Our starting design was a nanobody directed at a cyclic nucleotide-binding domain-containing protein from Burkholderiales.

Here is the target: MSSSIQDLCRAVAQNTSYDAFVPAFNAQQWETFAGYLQPYDLNAGQVLIDQGANDRTLFFIERGALSVHLIGSQGQMRLAILNPGSVVGEGSFFSRLPRSANVVATGAARVWRLTAIRFAEMSNRQPALALELTMALGAVIAKRMVNKPKRVAVT

And here is the nanobody: QLQLVETGGGLVKPGGSLRLSCVVSGFTSDDALMAWVRQAPGKELEWVSSIFTLDGSSYYEDSVKGRFTISTDNAKNTLYLQMSSLKPEDTAVYYCARYEYGKKFKSYWGQGTQVTVSS

Predicted complex (target, then binder):
């Protein structure tokens, strides 16, 4: 379990995207964080997040790229590409509103899943870790609100 | 009805090159994610490469990056995989897939084409 979290940690450290997820975690905090996550493999074309769904799960990308699509009456529009080391699903996680877009895997990918229930548990047992995570997510949201030349979107 | 037909497989020596084609008919959208996926004898399906048909953004599995190039010709409704520096490990049946994101996710697959890399 702990050895596979190293791959996510590496992906986060190597991500240079404008909207990169940059938690201030030391090695022990990464291991503790891993205890609240579940790894999940995706096949090419697999839908991770369905537009309109009511779930509040966060996902952290270890490997592969995910594509964000807005589905409208005129078809679909691609809003963003999310690379390894990025977070997905932060909009509904905080707002409790329905998912605003589809998120699909562009190829083989691996994500780490954090449910709202597991986040609540982490917040109670590991408040300093939860604060660091929340601040890093807040930075991601702030950067995604400014999406013109950077082609990012809140997911 | 949407159909995908792969061609271009065959026998090639290590270090050689081959170009796979996938002709798509019956589709209703210009933007889709298309992919090449392969299956070696006795192994699971392995994703190779993907491309968005609208803007050509492309993605590669690490083991083929730098050796394979995915592309499309939208005027001919054709997906390509240019393979170079082929290795025996690339031996597989190669499938063309198309993923569409309308009201519901849909996936479409071809019948596959055999690629054999052998001396």
């Amino acid at each position: 379990m702990s050895s596979s979290i190293q791959d996510l940690c590496r992906a986060v450290a190597q991500n240079t995207s404008y909207d990169a997820f940059v938690p201030a975690f030391n090695a022990q905090q990464w291991e503790t964080f891993a205890g609240y996550l579940q790894p999940y493999d995706l096949n090419a074309g697999q839908v991770l997040i369905d537009q309109g769904a009511n779930d509040r799960t966060l996902f952290f990308i270890e490997r592969g790229a995910l594509s964000v699509h807005l589905i409208g009456s005129q078809g679909q529009m691609r809003l963003a590409i999310l690379n390894p080391g990025s977070v997905v699903g932060e909009g509904s996680f905080f707002s409790r509103l329905p998912r605003s877009a589809n998120v699909v895997a562009t190829g083989a990918a691996r994500v780490w899943r954090l449910t709202a229930i597991r986040f609540a548990e982490m917040s109670n047992r590991q408040p300093a870790l939860a604060l660091e995570l929340t601040m890093a997510l807040g930075a991601v949201i702030a950067k995604r609100m400014v999406n013109k030349p950077k082609r990012v979107a809140v997911t | 009805q949407l159909q995908l037909v792969e061609t271009g497989g065959g026998l090639v020596k290590p270090g050689g090159s081959l170009r796979l084609s996938c002709v798509v008919s019956g589709f209703t959208s210009d933007d889709a994610l298309m992919a090449w996926v392969r299956q070696a004898p006795g192994k699971e399906l392995e994703w190779v490469s993907s491309i968005f048909t609208l803007d050509g953004s492309s993605y590669y599995e690490d083991s083929v990056k730098g050796r394979f190039t995915i592309s499309t010709d939208n005027a001919k409704n054709t997906l390509y995989l240019q393979m170079s520096s082929l290795k025996p490990e690339d031996t597989a049946v190669y499938y063309c897939a198309r993923y569409e994101y309308g009201k519901k996710f849909k996936s479409y697959w071809g019948q596959g084409t055999q690629v054999t890399v052998s001396s």

Every structure was computed, and every statement about binding rested on a prediction for the interface, with nothing measured. Numbering runs sequentially along each chain, without an antibody scheme.

The nanobody sat across several target strands and neighbouring loops. Its L33 in CDR1 and S50, F52 and Y59 in CDR2 gathered around target T106, while its D55 and S57 met target R78. Framework W47 rested on target A44, G107 and A108, and CDR3 reached from target A44, G45 and V47 across to H69, Q76 and V104.

## Mutant 1: Y99T

Let's begin in CDR3, where Y99 lay against target A44 and G45 and hydrogen-bonded to the A44 backbone. With Y99T, predicted affinity stayed about level, and tyrosine remained. Threonine touched only G45, so the hydrogen bond was probably dispensable.

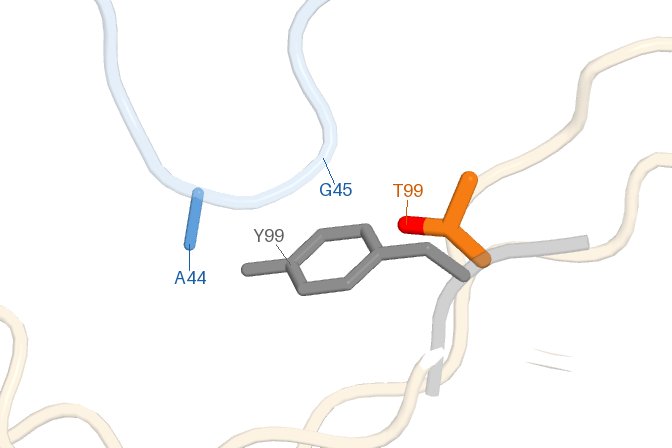
Y99T beside target A44 and G45, with the old side chain gray, the new one orange and target residues blue. In every panel, a dashed line is a polar contact in that particular model; the discussion ignores those that don't recur across predictions.

## Mutant 2: D55S

D55S replaced the aspartate that formed a salt bridge with target R78. Predicted affinity decreased. The mutant could not be placed reliably, but neutral serine presumably could not substitute for the charge pairing.

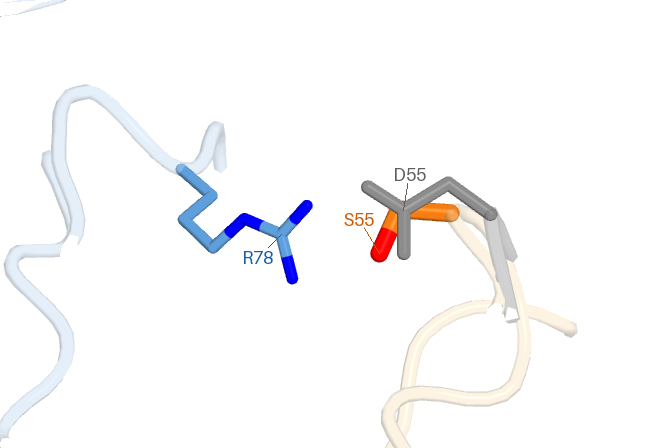
D55S near target R78, overlaid on the earlier design's pose.

## Mutant 3: D31N, S57N, Y59I

These mutations came together. D31 had grazed target Q76, S57 had hydrogen-bonded to target R78, and Y59 had covered target A65 and T106. The combination decreased predicted affinity. It gave no trustworthy pose, and we can't assign the loss to any one mutation.

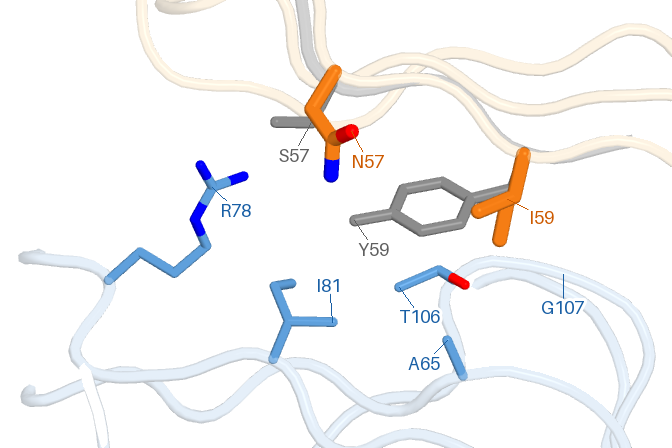
Y59I and S57N on the earlier pose, near target A65, R78, I81 and T106.

## Mutant 4: F52W

F52W enlarged a ring that lay against target S67, H69, R78 and T106. Predicted affinity increased, making this the best design so far. Tryptophan touched target S67, H69 and V104, while binder Y101 gained contact with target G45 and V47, including a hydrogen bond to the G45 backbone. The broader ring may have fitted the strands better and helped CDR3 settle.

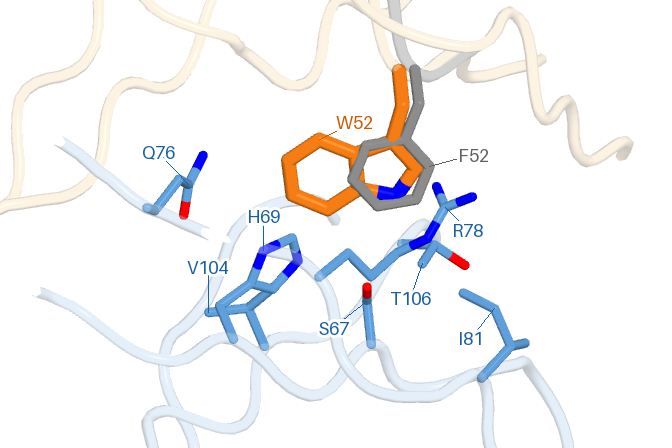
F52W among target S67, H69, R78, V104 and T106.

## Mutant 5: D55W

With W52 carried forward, D55W put another tryptophan in place of target R78's salt-bridge partner. The result was a large decrease in predicted affinity. The ring reached target H69, Q76 and R78, and binder D31 gained a hydrogen bond to Q76 as binder Y101 lost touch with it. Small and bulky replacements had both fared worse, suggesting that the negative charge mattered.

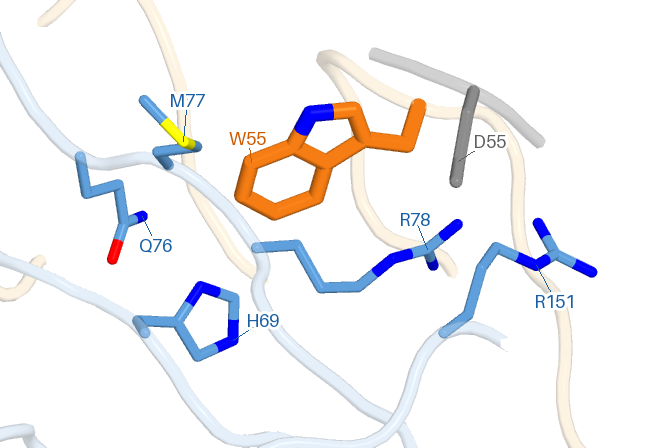
D55W with target H69, Q76 and R78.

## Mutant 6: S57I

Now consider target R78's other polar partner. S57I exchanged the hydrogen-bonding serine for a branched hydrocarbon. This increased predicted affinity, and I57 joined W52 in the best design so far. Isoleucine leaned on target R78 and I81, so nonpolar contact here was apparently worth more than the hydrogen bond.

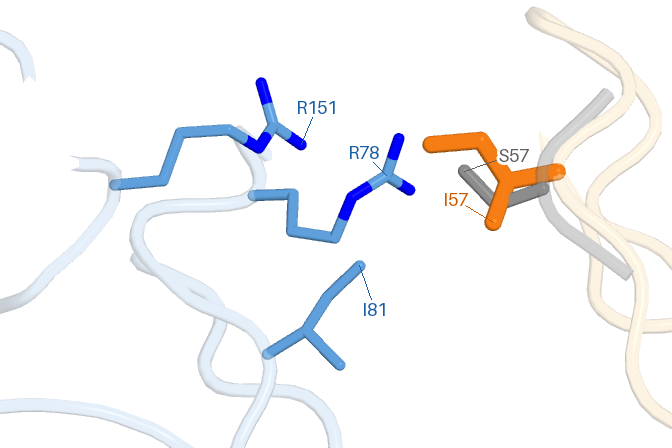
S57I beside target R78 and I81.

## Mutant 7: L33V

L33V trimmed one carbon from the leucine touching target T106. Predicted affinity decreased sharply, and no dependable pose emerged. Valine is shorter and branches closer to the backbone, so it may have left a gap at the centre of the interface.

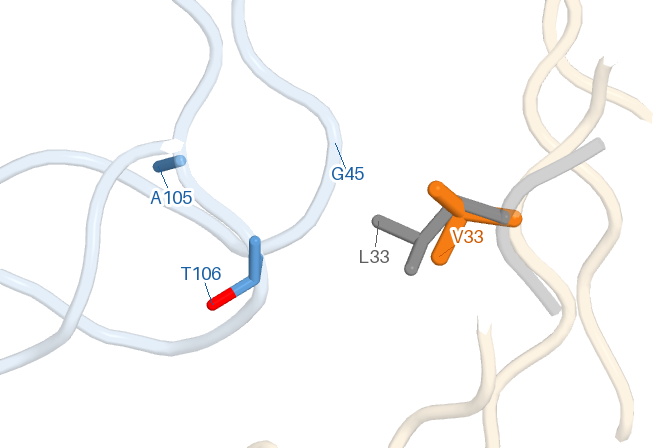
L33V on the earlier pose, near target G45, A105 and T106.

## Mutant 8: Y59L, Y99F, F105R

Before these mutations, Y59 covered target A65 and T106, Y99 met target A44 and G45, and F105 touched target V47. Predicted affinity increased, and all three were carried forward.

R105 kept the V47 contact and added a salt bridge to target D50. L59 retained tyrosine's partners, while F99 touched only G45. Elsewhere, binder S50 closed against target T106, and binder W52 gained a hydrogen bond to T106 and contact with target R78. The new charge pair was a plausible contributor, though this mutant alone could not separate the effects.

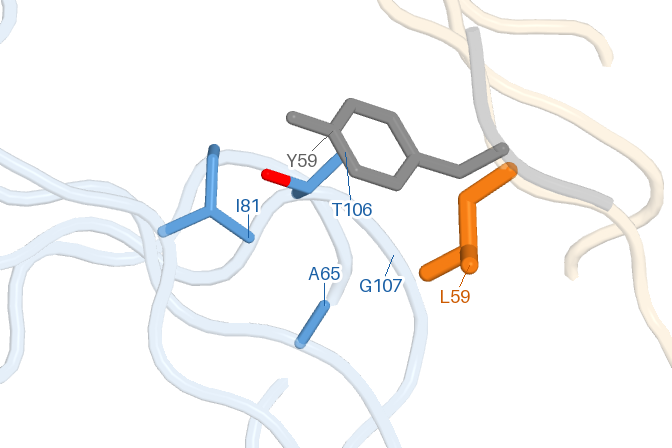
Y59L with target A65, I81, T106 and G107.

## Mutant 9: D31N, I57L, R105S

In the best design so far, D31 touched target Q76, I57 touched target I81, and R105 met target V47 and D50. Changing them together decreased predicted affinity. The N31 backbone hydrogen-bonded to Q76, and L57 contacted target R78 and I81, but S105 only brushed V47, and binder L59 lost target A65. Losing the salt bridge may have outweighed the gains, although the other mutations could have contributed.

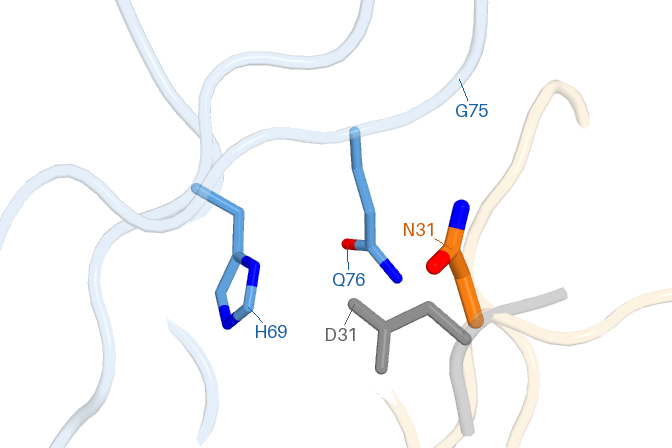
D31N near target H69, G75 and Q76.

## Mutant 10: W52E

W52E put glutamate where tryptophan had spanned target S67, H69, R78 and V104 and hydrogen-bonded to T106. A steep decrease in predicted affinity followed, with no reliable placement. Even with R78 nearby, an acid probably could not make up for the ring's broad surface.

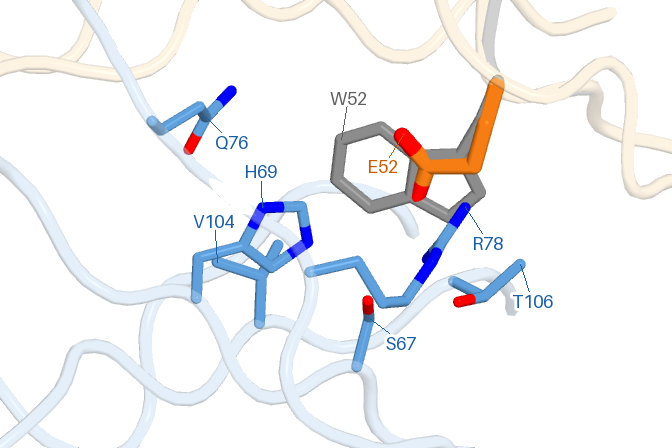
W52E on the earlier pose, among target S67, H69, R78, V104 and T106.

## Mutant 11: Y101R

Back in CDR3, Y101 rested against target G45, V47 and V104 and hydrogen-bonded to the G45 backbone. Y101R greatly decreased predicted affinity. The pose was uncertain, but a flexible, charged side chain likely suited this largely nonpolar patch poorly.

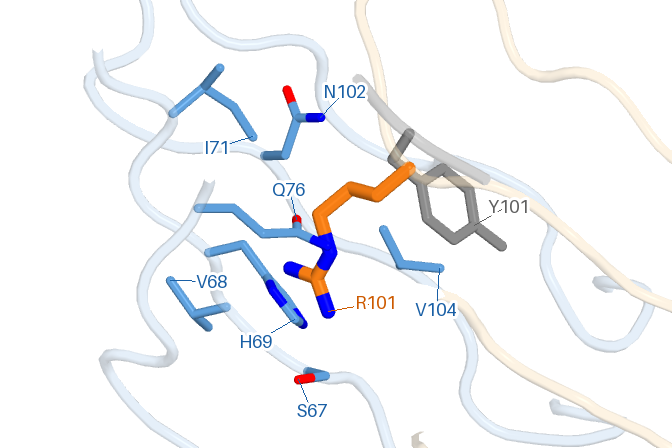
Y101R on the earlier pose, near target H69, I71, Q76 and V104.

## Mutant 12: L59Y, F99H, R105P

Here L59 had covered target A65 and T106, F99 had touched target G45, and R105 had engaged target V47 and D50. For this trio, predicted affinity decreased. Y59 kept leucine's partners and H99 restored the hydrogen bond to target A44, but P105 touched only V47. At target T106, binder S50 lost its packing and binder W52 its hydrogen bond. Those losses and the missing salt bridge offered possible explanations, without singling out a mutation.

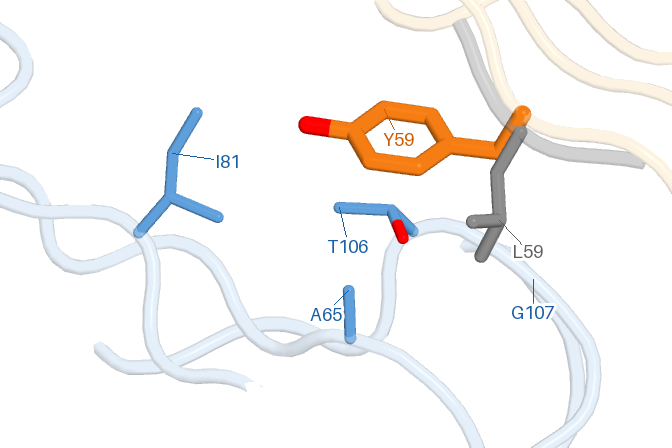
L59Y beside target A65, I81, T106 and G107.

## Mutant 13: D31Y

D31Y placed a ring where aspartate had touched target Q76. Predicted affinity was essentially unchanged, so D31 stayed. Tyrosine spread over target H69, I71 and Q76, and the contacts did not explain why that brought no benefit.

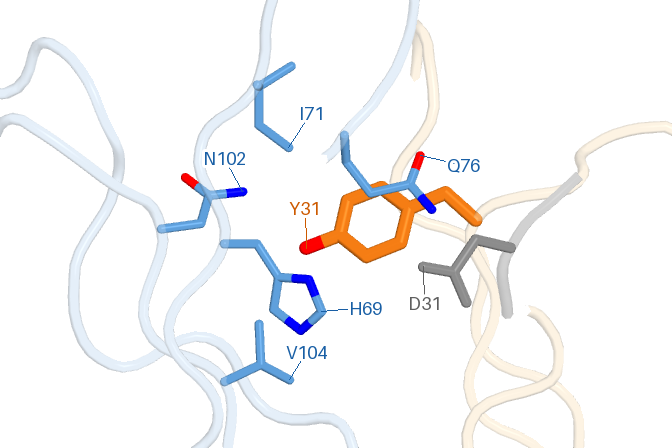
D31Y with target H69, I71 and Q76.

## Mutant 14: R105Y

R105Y changed only the arginine that lay on target V47 and paired with target D50. We saw a decrease in predicted affinity. Tyrosine merely skimmed target G45 and V47, giving more direct support to the idea that arginine's charge and reach were useful.

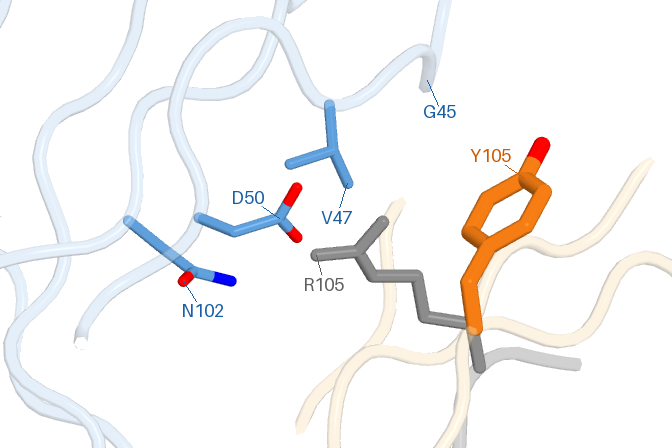
R105Y near target G45, V47 and D50.

## Mutant 15: L59K

L59K introduced lysine where leucine had covered target A65 and T106. Predicted affinity decreased by a wide margin. No convincing pose was found, but partly burying a charge against that surface would probably have been costly.

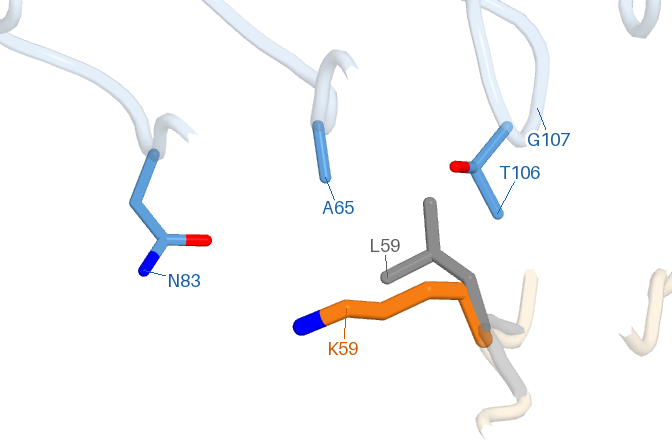
L59K on the earlier pose, near target A65, N83, T106 and G107.

## What the predictions favored

The best design overall was mutant 8, carrying F52W, S57I, Y59L, Y99F and F105R. Its interface was modelled with confidence, and its predicted affinity was far above that of the starting design.

Here is its sequence: QLQLVETGGGLVKPGGSLRLSCVVSGFTSDDALMAWVRQAPGKELEWVSSIWTLDGISLYEDSVKGRFTISTDNAKNTLYLQMSSLKPEDTAVYYCARFEYGKKRKSYWGQGTQVTVSS

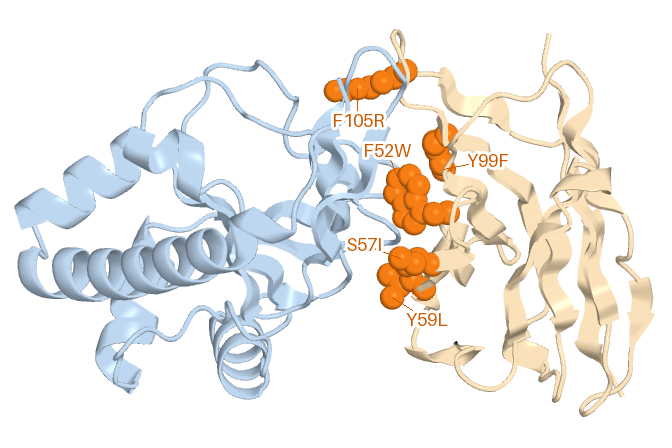
The whole final complex, with the target pale blue, the binder pale orange and side chains that differ from the start as orange spheres.

So what did this target want? The predictions favored a largely hydrophobic centre around target T106, built from binder L33, a broad aromatic at 52 and an uncharged side chain such as leucine at 59. They also favored isoleucine at 57 against target I81, and tyrosine at 101 over target G45, V47 and V104. Binder W47 and S50 made contacts too, but were never varied.

Around that centre, the predictions favored matched charges: binder D55 with target R78, and binder R105 with target D50. Binder positions 31 and 99 appeared more forgiving. The changes to avoid were shortening L33, breaking either salt bridge, and putting a charged side chain at 52, 59 or 101.